# Exploring a minibinder's interface with a Bacillota toxin

The target was the toxin component of a toxin-antitoxin system from Bacillota, and the sequence used may represent just one domain of it.

Target sequence: MLTDLFLAQLKQWAAEDPEITALLVVGSYARGTNKADSDLDLVILTSRKADMVKGPSFVARFGDVERQQTEEYGACTSVRAWYRDGREIEFGLVEPSWASVPLDSGTHRVLSDGYLVLADKEGLFTDLKL

The starting design was a helical minibinder of 73 residues: NEEEAEREAAEELKRVYLELSPIDEEAREFADRVMTEAIEALRGKSPAERRRILREKAAEMREFERRRRARRQ

Structure prediction before any mutation:
Amino acid sequence: MLTDLFLAQLKQWAAEDPEITALLVVGSYARGTNKADSDLDLVILTSRKADMVKGPSFVARFGDVERQQTEEYGACTSVRAWYRDGREIEFGLVEPSWASVPLDSGTHRVLSDGYLVLADKEGLFTDLKL
Amino acid sequence: NEEEAEREAAEELKRVYLELSPIDEEAREFADRVMTEAIEALRGKSPAERRRILREKAAEMREFERRRRARRQ
Repeated sequence: MLTDLFLAQLKQWAAEDPEITALLVVGSYARGTNKADSDLDLVILTSRKADMVKGPSFVARFGDVERQQTEEYGACTSVRAWYRDGREIEFGLVEPSWASVPLDSGTHRVLSDGYLVLADKEGLFTDLKL
Repeated sequence: NEEEAEREAAEELKRVYLELSPIDEEAREFADRVMTEAIEALRGKSPAERRRILREKAAEMREFERRRRARRQ
């Protein structure tokens, strides 16, 4: 389960990093359909995507990383981390333009499937119509 | 009851974390480490054990803050 402790840590991370524009929870955790073994899916809107992908040290902030893997999915670069405590977290890194209106079909589908806003410094999601 | 006591301990830890983490980089790194340790330690624990762990972690953060103030920055 996504705990209030971990949410506080994620929100503080987003607040502290000036290059993070917004932070979302997506997938089963956002819908409330997650199970005990579900991965946590995050979307990070960042102007430093390339740097974060190249040096993904931010994953260590959240625990002891047992394994990590980077994969490309179009506009999104996924940094997936498996922690020693059994958590699996996908950090989906995108440029802020990922949420530019009009939304491309990929972004629209992800957001329509359910999302939760943890941080939104520019109000990108405040009045977003899907 | 045990669930309410655990919730109160979790809120206290969150409160101390939010007070400590914004101070500077040293405080942030310490607060994040303690928070990550708490999250890991709580897995699979009873409400009574979770309350104890949460209180211990909050105390660790308060002790760090006390020692940091004593060093005079």

The site on the target was mostly helical. One stretch supplied D4, L5, F6, A8, Q9, Q12 and E16, and another supplied A60, R61 and F62. Around them lay the loop residues M1, G63 and D85, with R87 on a strand.

The binder met this surface with two helices. From helix 1, L13, K14 and Y17 lay against the target between D4 and Q12. From helix 2, M35 and I39 covered target L5, while R28, D32 and T36 faced the more polar area around Q9, E16 and R61. Just beyond that helix, R43 hydrogen-bonded to the backbone of target D85.

All structures and binding outcomes here came from computation, and none from experiment. Each trial mutated the best design so far, called the template, and was compared with it.

## Trial 1: K14I and E40A

In helix 1 of the binder, K14 lay against target D4, L5 and A8 and formed a salt bridge with D4. In helix 2, E40 rested against target D85.

The pair of mutations was predicted to improve binding, and this variant became the template. I14 gave up the salt bridge but kept the same neighbors, while A40 only grazed D85. Elsewhere, binder I39 gained contact with target R87, and binder E11 no longer sat near the like-charged D4. Isoleucine may have suited the nonpolar L5 and A8, and alanine may have relieved repulsion with D85, but their contributions could not be separated.

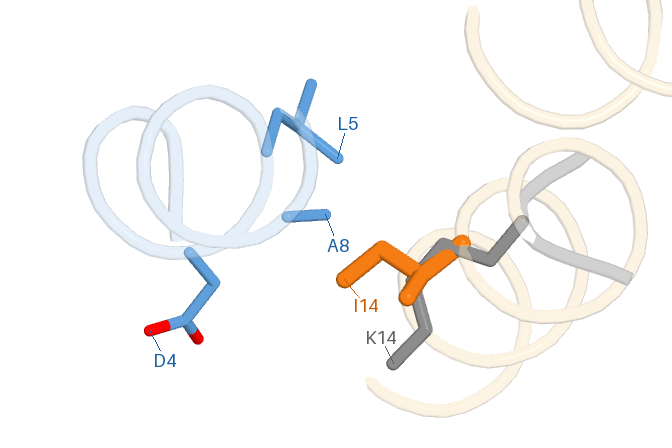
K14I beside target D4, L5 and A8, with the old side chain in gray, the new one in orange and target residues in blue. In every panel, a dashed line is a polar contact in that particular model; the description keeps to bonds found in a majority of the models.

## Trial 2: I39L

Binder I39, in helix 2, touched target L5, F6 and R87. Leucine offered the same size with the branch moved one carbon outward.

The variant scored below the template. L39 kept L5 and F6 but traded R87 for L2, and binder P22 settled against target Q12. Since both side chains are hydrophobic, shape was the likely difference.

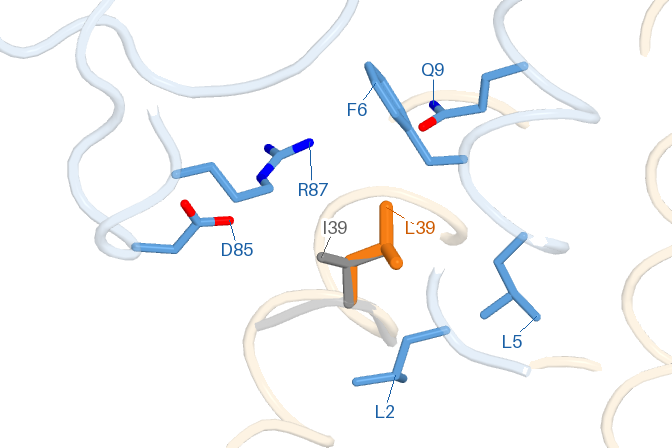
I39L with target L2, L5, F6, Q9, D85 and R87.

## Trial 3: A10F and I14K

Both mutations fell in helix 1, where binder A10 touched target M1 and I14 lay against D4, L5 and A8.

The variant came out far behind in the prediction, and the model could not place it reliably on the target. Lysine had been accommodated at position 14 in the starting design, which cast suspicion on the bulky F10, though that mutation was not tested alone.

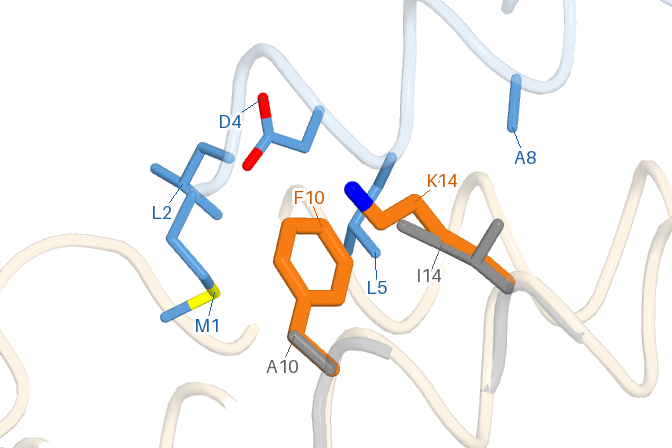
A10F and I14K overlaid on the template's pose, with target M1, L2, D4, L5 and A8.

## Trial 4: Y17W

Binder Y17 reached from helix 1 across target A8, Q9 and Q12. Tryptophan kept the position aromatic but enlarged it.

The modelled interface deteriorated sharply, leaving no dependable binding geometry. The broader ring system may have fitted poorly against the target helix, or the tyrosine hydroxyl may have mattered.

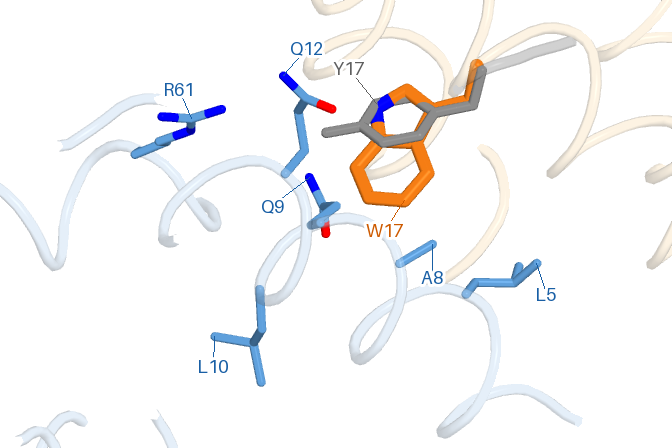
Y17W overlaid on the template's pose, with target L5, A8, Q9, L10, Q12 and R61.

## Trial 5: I39V

This mutation removed one carbon from binder I39, the side chain lying against target L5, F6 and R87.

It was predicted to impair binding. V39 retained only L5, and a new hydrogen bond from binder S21 to target E16 did not make up the difference. Valine branches at the same place as isoleucine but was apparently too short to cover the patch.

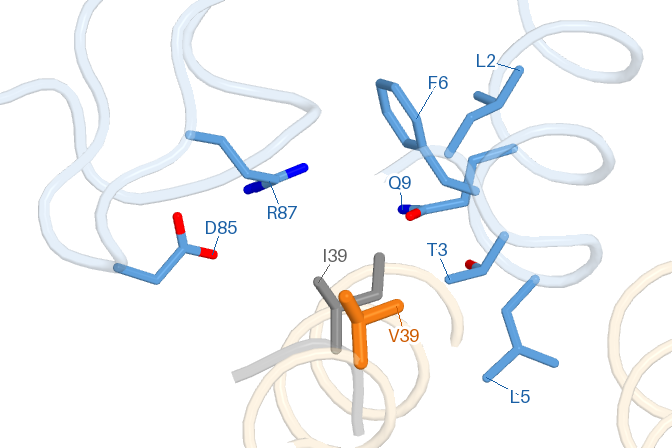
I39V with target L2, T3, L5, F6, Q9, D85 and R87.

## Trial 6: P22Y

Binder P22, in helix 1, made only glancing contact with target Q12.

Tyrosine here scored far below the template. The binder adopted another pose, with Y22 against target T3, D39 and R87. Replacing proline's rigid ring with a large aromatic group may have altered the local backbone or encouraged a competing arrangement.

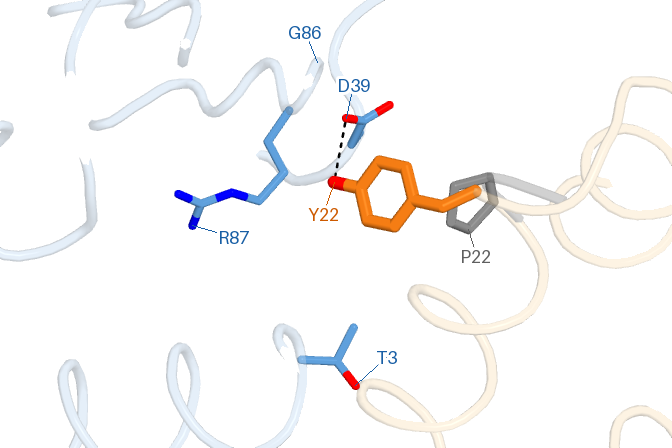
P22Y with target T3, D39, G86 and R87, the template binder overlaid on the variant's pose.

## Trial 7: Y17S

Serine kept a hydroxyl at binder position 17 but removed the ring that spanned target A8, Q9 and Q12.

The prediction put this variant far behind and gave no trustworthy placement. Such a short side chain probably could not reach the surface tyrosine had covered. Together with Y17W, this suggested a need for a particular size and shape.

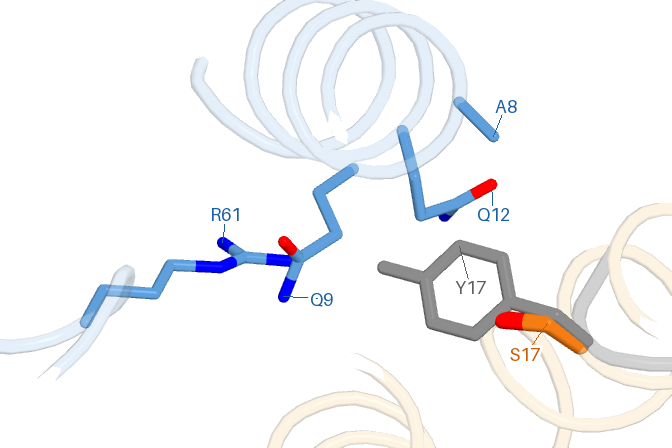
Y17S overlaid on the template's pose, with target A8, Q9, Q12 and R61.

## Trial 8: Y17K

Here the binder's Y17, lying along target A8, Q9 and Q12, was exchanged for a long, positively charged side chain.

Predicted binding suffered greatly. The binder docked differently, with K17 hydrogen-bonding to the backbone of target D39. Lysine had length, but a flexible charged chain was probably a poor substitute for a flat ring against these uncharged residues.

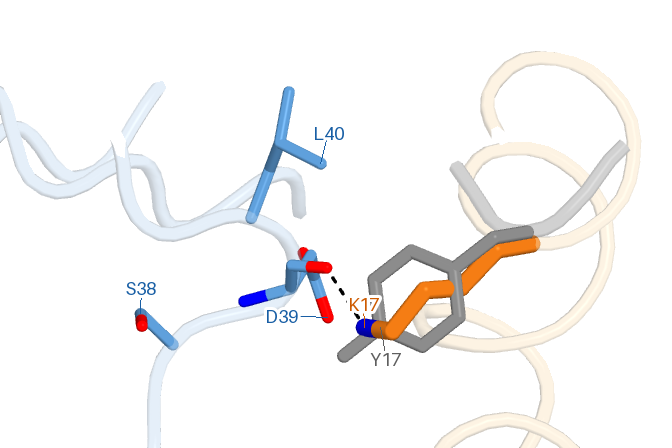
Y17K with target S38, D39 and L40, the template binder overlaid on the variant's pose.

## Trial 9: T36E

In the template, T36 of helix 2 only brushed target Q9, R61, F62, G63 and R87. Glutamate added length and a negative charge.

The variant scored far below the template, and its position on the target was uncertain. Despite the nearby arginines, the space may have been too tight for glutamate or too sheltered for a charge.

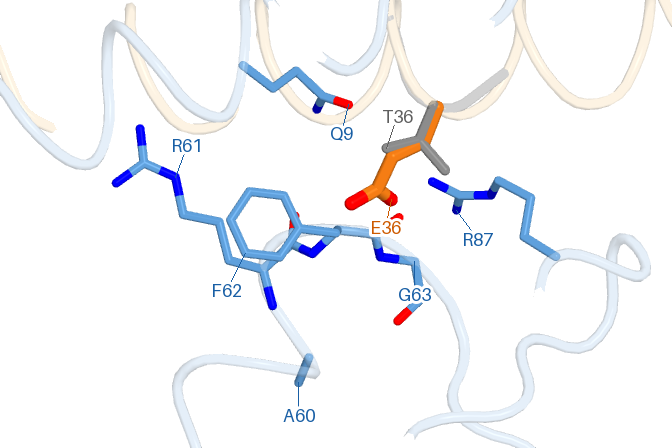
T36E overlaid on the template's pose, with target Q9, A60, R61, F62, G63 and R87.

## Trial 10: I14P and R28S

Binder I14 sat against target D4, L5 and A8. R28, in helix 2, touched target E16 and R61, sharing a positive charge with the latter.

Together the mutations were predicted to impair binding severely, and no reliable complex emerged. Proline could have disrupted helix 1, and serine lacked arginine's reach. Either or both could have been responsible.

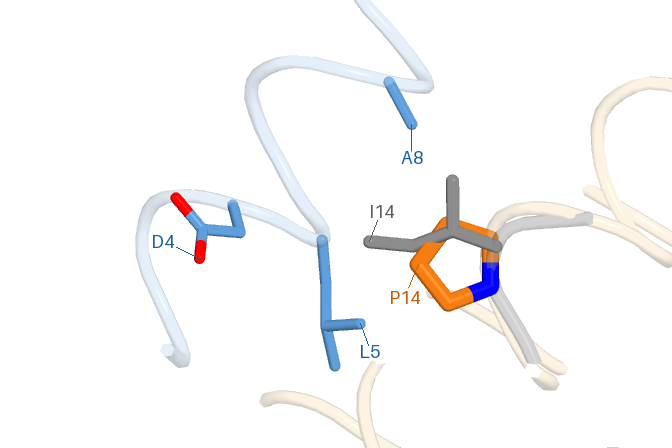
I14P overlaid on the template's pose, with target D4, L5 and A8.

## Trial 11: R28K and A40S

These were conservative changes in helix 2. Binder R28 contacted target E16 and R61, while A40 lay just within reach of target D85.

The modelled interface deteriorated badly. The binder shifted, so that K28 formed a salt bridge with target D39 and S40 grazed target D113, while binder D32 lost its contact with R61. Keeping a positive charge at position 28 was not enough to preserve the pose, although the serine may have contributed to the shift.

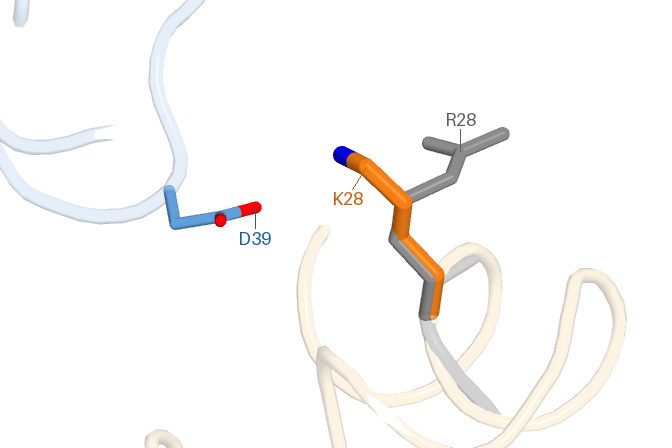
R28K with target D39, the template binder overlaid on the variant's pose.

## Trial 12: T36P

Proline replaced binder T36, which sat loosely beside target Q9, R61, F62, G63 and R87.

This variant came out far behind in the prediction. The pose moved, P36 made no consistent contact with the target, and binder R28 lost both E16 and R61. Proline cannot donate a hydrogen bond from its side chain or backbone, so it probably distorted helix 2 while offering nothing to the polar groups opposite.

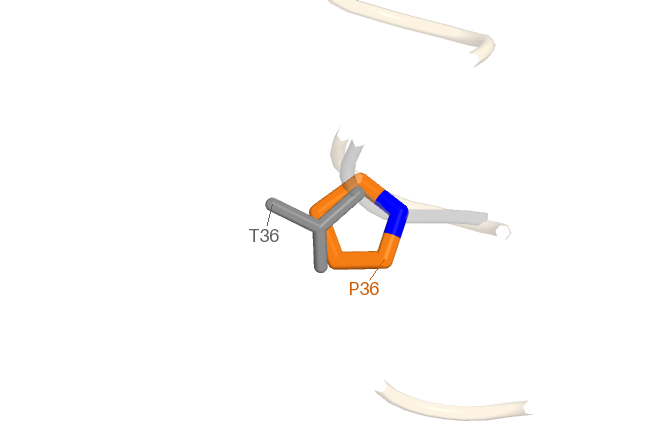
T36P, with the template binder overlaid on the variant's pose and no target residue near enough to draw.

## Trial 13: T36N

Asparagine put a short, neutral amide in place of binder T36 and its light contacts with target Q9, R61, F62, G63 and R87.

The variant scored far above the template and replaced it, carrying K14I and E40A forward. N36 hydrogen-bonded to target Q9 and to the backbone of R61, and nestled against F62 and G63. Binder A40 settled against D85, while Y17 lost A8 and R28 lost E16.

An amide can both donate and accept hydrogen bonds, and this one seemed the right length to link the two helical parts of the site. That reading also fitted the earlier variants: threonine was shorter, glutamate was longer and charged, and proline had no polar side chain.

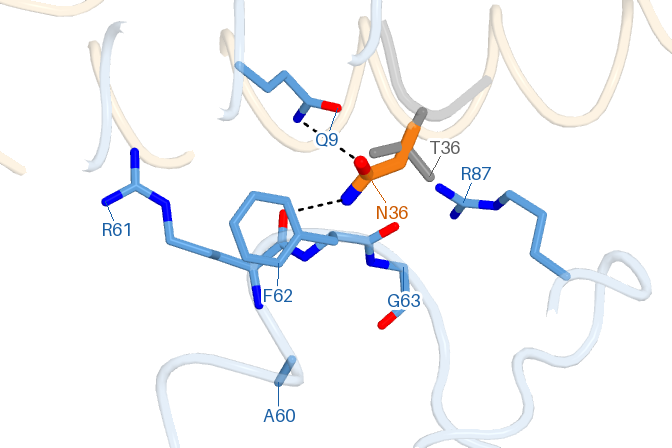
T36N with target Q9, A60, R61, F62, G63 and R87.

## Trial 14: I39M

In the new template, binder I39 still touched target L5, F6 and R87. Methionine offered a longer, unbranched hydrophobic chain.

The mutation was predicted to impair binding. M39 kept those partners and added L2, and binder E6 and A10 met target M1, although A40 lost D85. The contacts did not readily explain the decline. Flexible methionine may simply have fitted less snugly than isoleucine.

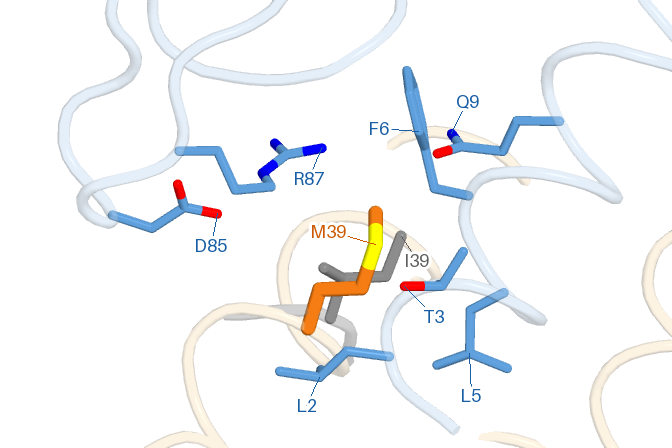
I39M with target L2, T3, L5, F6, Q9, D85 and R87.

## Trial 15: N1S

N1, at the binder's amino terminus, had no lasting contact with the target.

The variant scored about level with the template and was not kept. S1 also stayed clear of the target, so the swap between small polar residues presumably had little to affect.

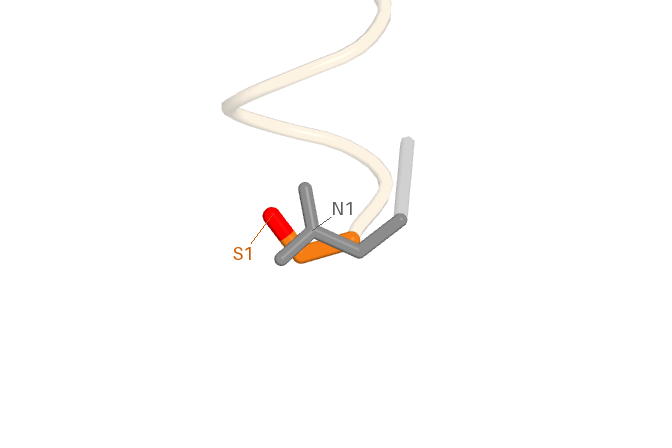
N1S, with no target residue near enough to draw.

## Trial 16: I14F

Phenylalanine brought an aromatic ring to binder position 14, where isoleucine lay against target D4, L5 and A8.

The modelled interface deteriorated greatly, and the binder could not be placed with confidence. Isoleucine and, in the starting design, lysine had both been accommodated here, so the wide, rigid ring was a plausible cause.

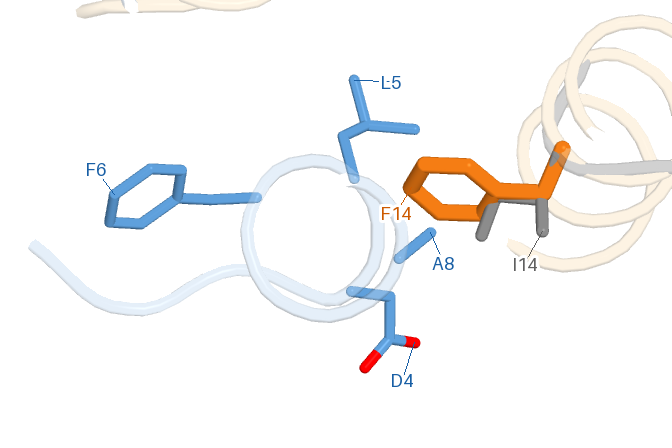
I14F overlaid on the template's pose, with target D4, L5, F6 and A8.

## Trial 17: I39L

The mutation from trial 2 was repeated with N36 now present, again replacing the binder isoleucine that touched target L5, F6 and R87.

This time it scored far below the template. L39 reached L2 and L5 but missed both F6 and R87, while binder Y17 regained target A8. In both backgrounds, leucine's shape seemed to steer it toward L2 and away from R87.

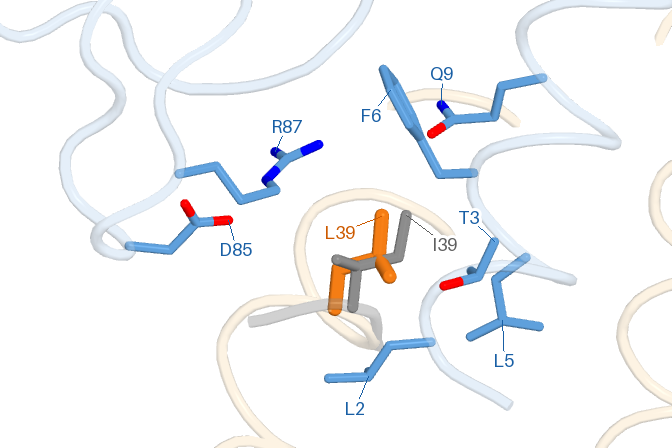
I39L with target L2, T3, L5, F6, Q9, D85 and R87.

## Trial 18: R28M and D32N

These mutations neutralized two charges in helix 2. Binder R28 lay against the like-charged target R61. D32 formed a salt bridge with that same arginine and a hydrogen bond with Q9.

The variant came out far behind in the prediction, with no credible docking arrangement. Losing the salt bridge may have outweighed any relief from repulsion between the arginines, but neither mutation was tested separately.

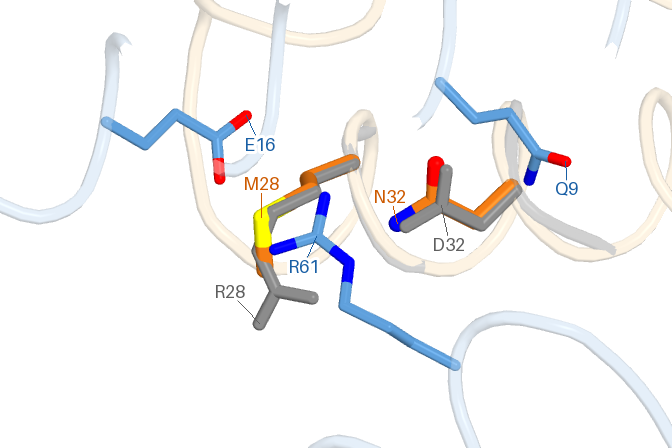
R28M and D32N overlaid on the template's pose, with target Q9, E16 and R61.

## The final design

The best design overall came from trial 13 and carried K14I, T36N and E40A. It scored far above the starting design, and its interface was predicted with confidence.

Final sequence: NEEEAEREAAEELIRVYLELSPIDEEAREFADRVMNEAIAALRGKSPAERRRILREKAAEMREFERRRRARRQ

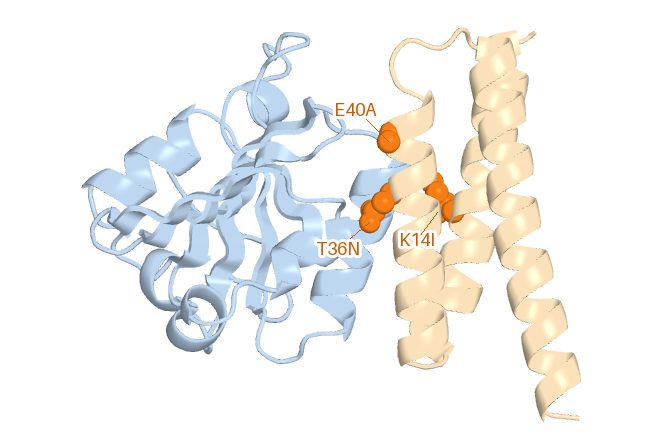
The final complex, with the target in pale blue, the binder in pale orange and side chains that differ from the start as orange spheres.

## What this target wants from a binder

The predictions favored a close-fitting hydrophobic cover over target L5, supplied by binder L13, I14, M35, I39 and L54 of helix 3. At position 39, which also reached target F6 and R87, isoleucine outscored leucine, valine and methionine. At position 17, tyrosine against target Q9 and Q12 scored far above larger, smaller and charged replacements.

Beside that patch, they favored a polar network around target Q9 and R61. The clearest gain came from a short, neutral amide at binder position 36, hydrogen-bonded to Q9 and the R61 backbone. The best design also kept D32, which bonded to Q9 and paired with R61, and its neighbor R28. At target D85 it presented the small A40 and a hydrogen bond from R43. The support for I14 over lysine, and for A40, R28 and D32, came only from paired mutations.

The predictions disfavored aromatic bulk at binder positions 14 and 22, and possibly 10, along with glutamate at 36 and proline introduced into the contacting helices. Side chains matched in shape and hydrogen bonding to this site fared better in the models than ones that merely added size or contacts.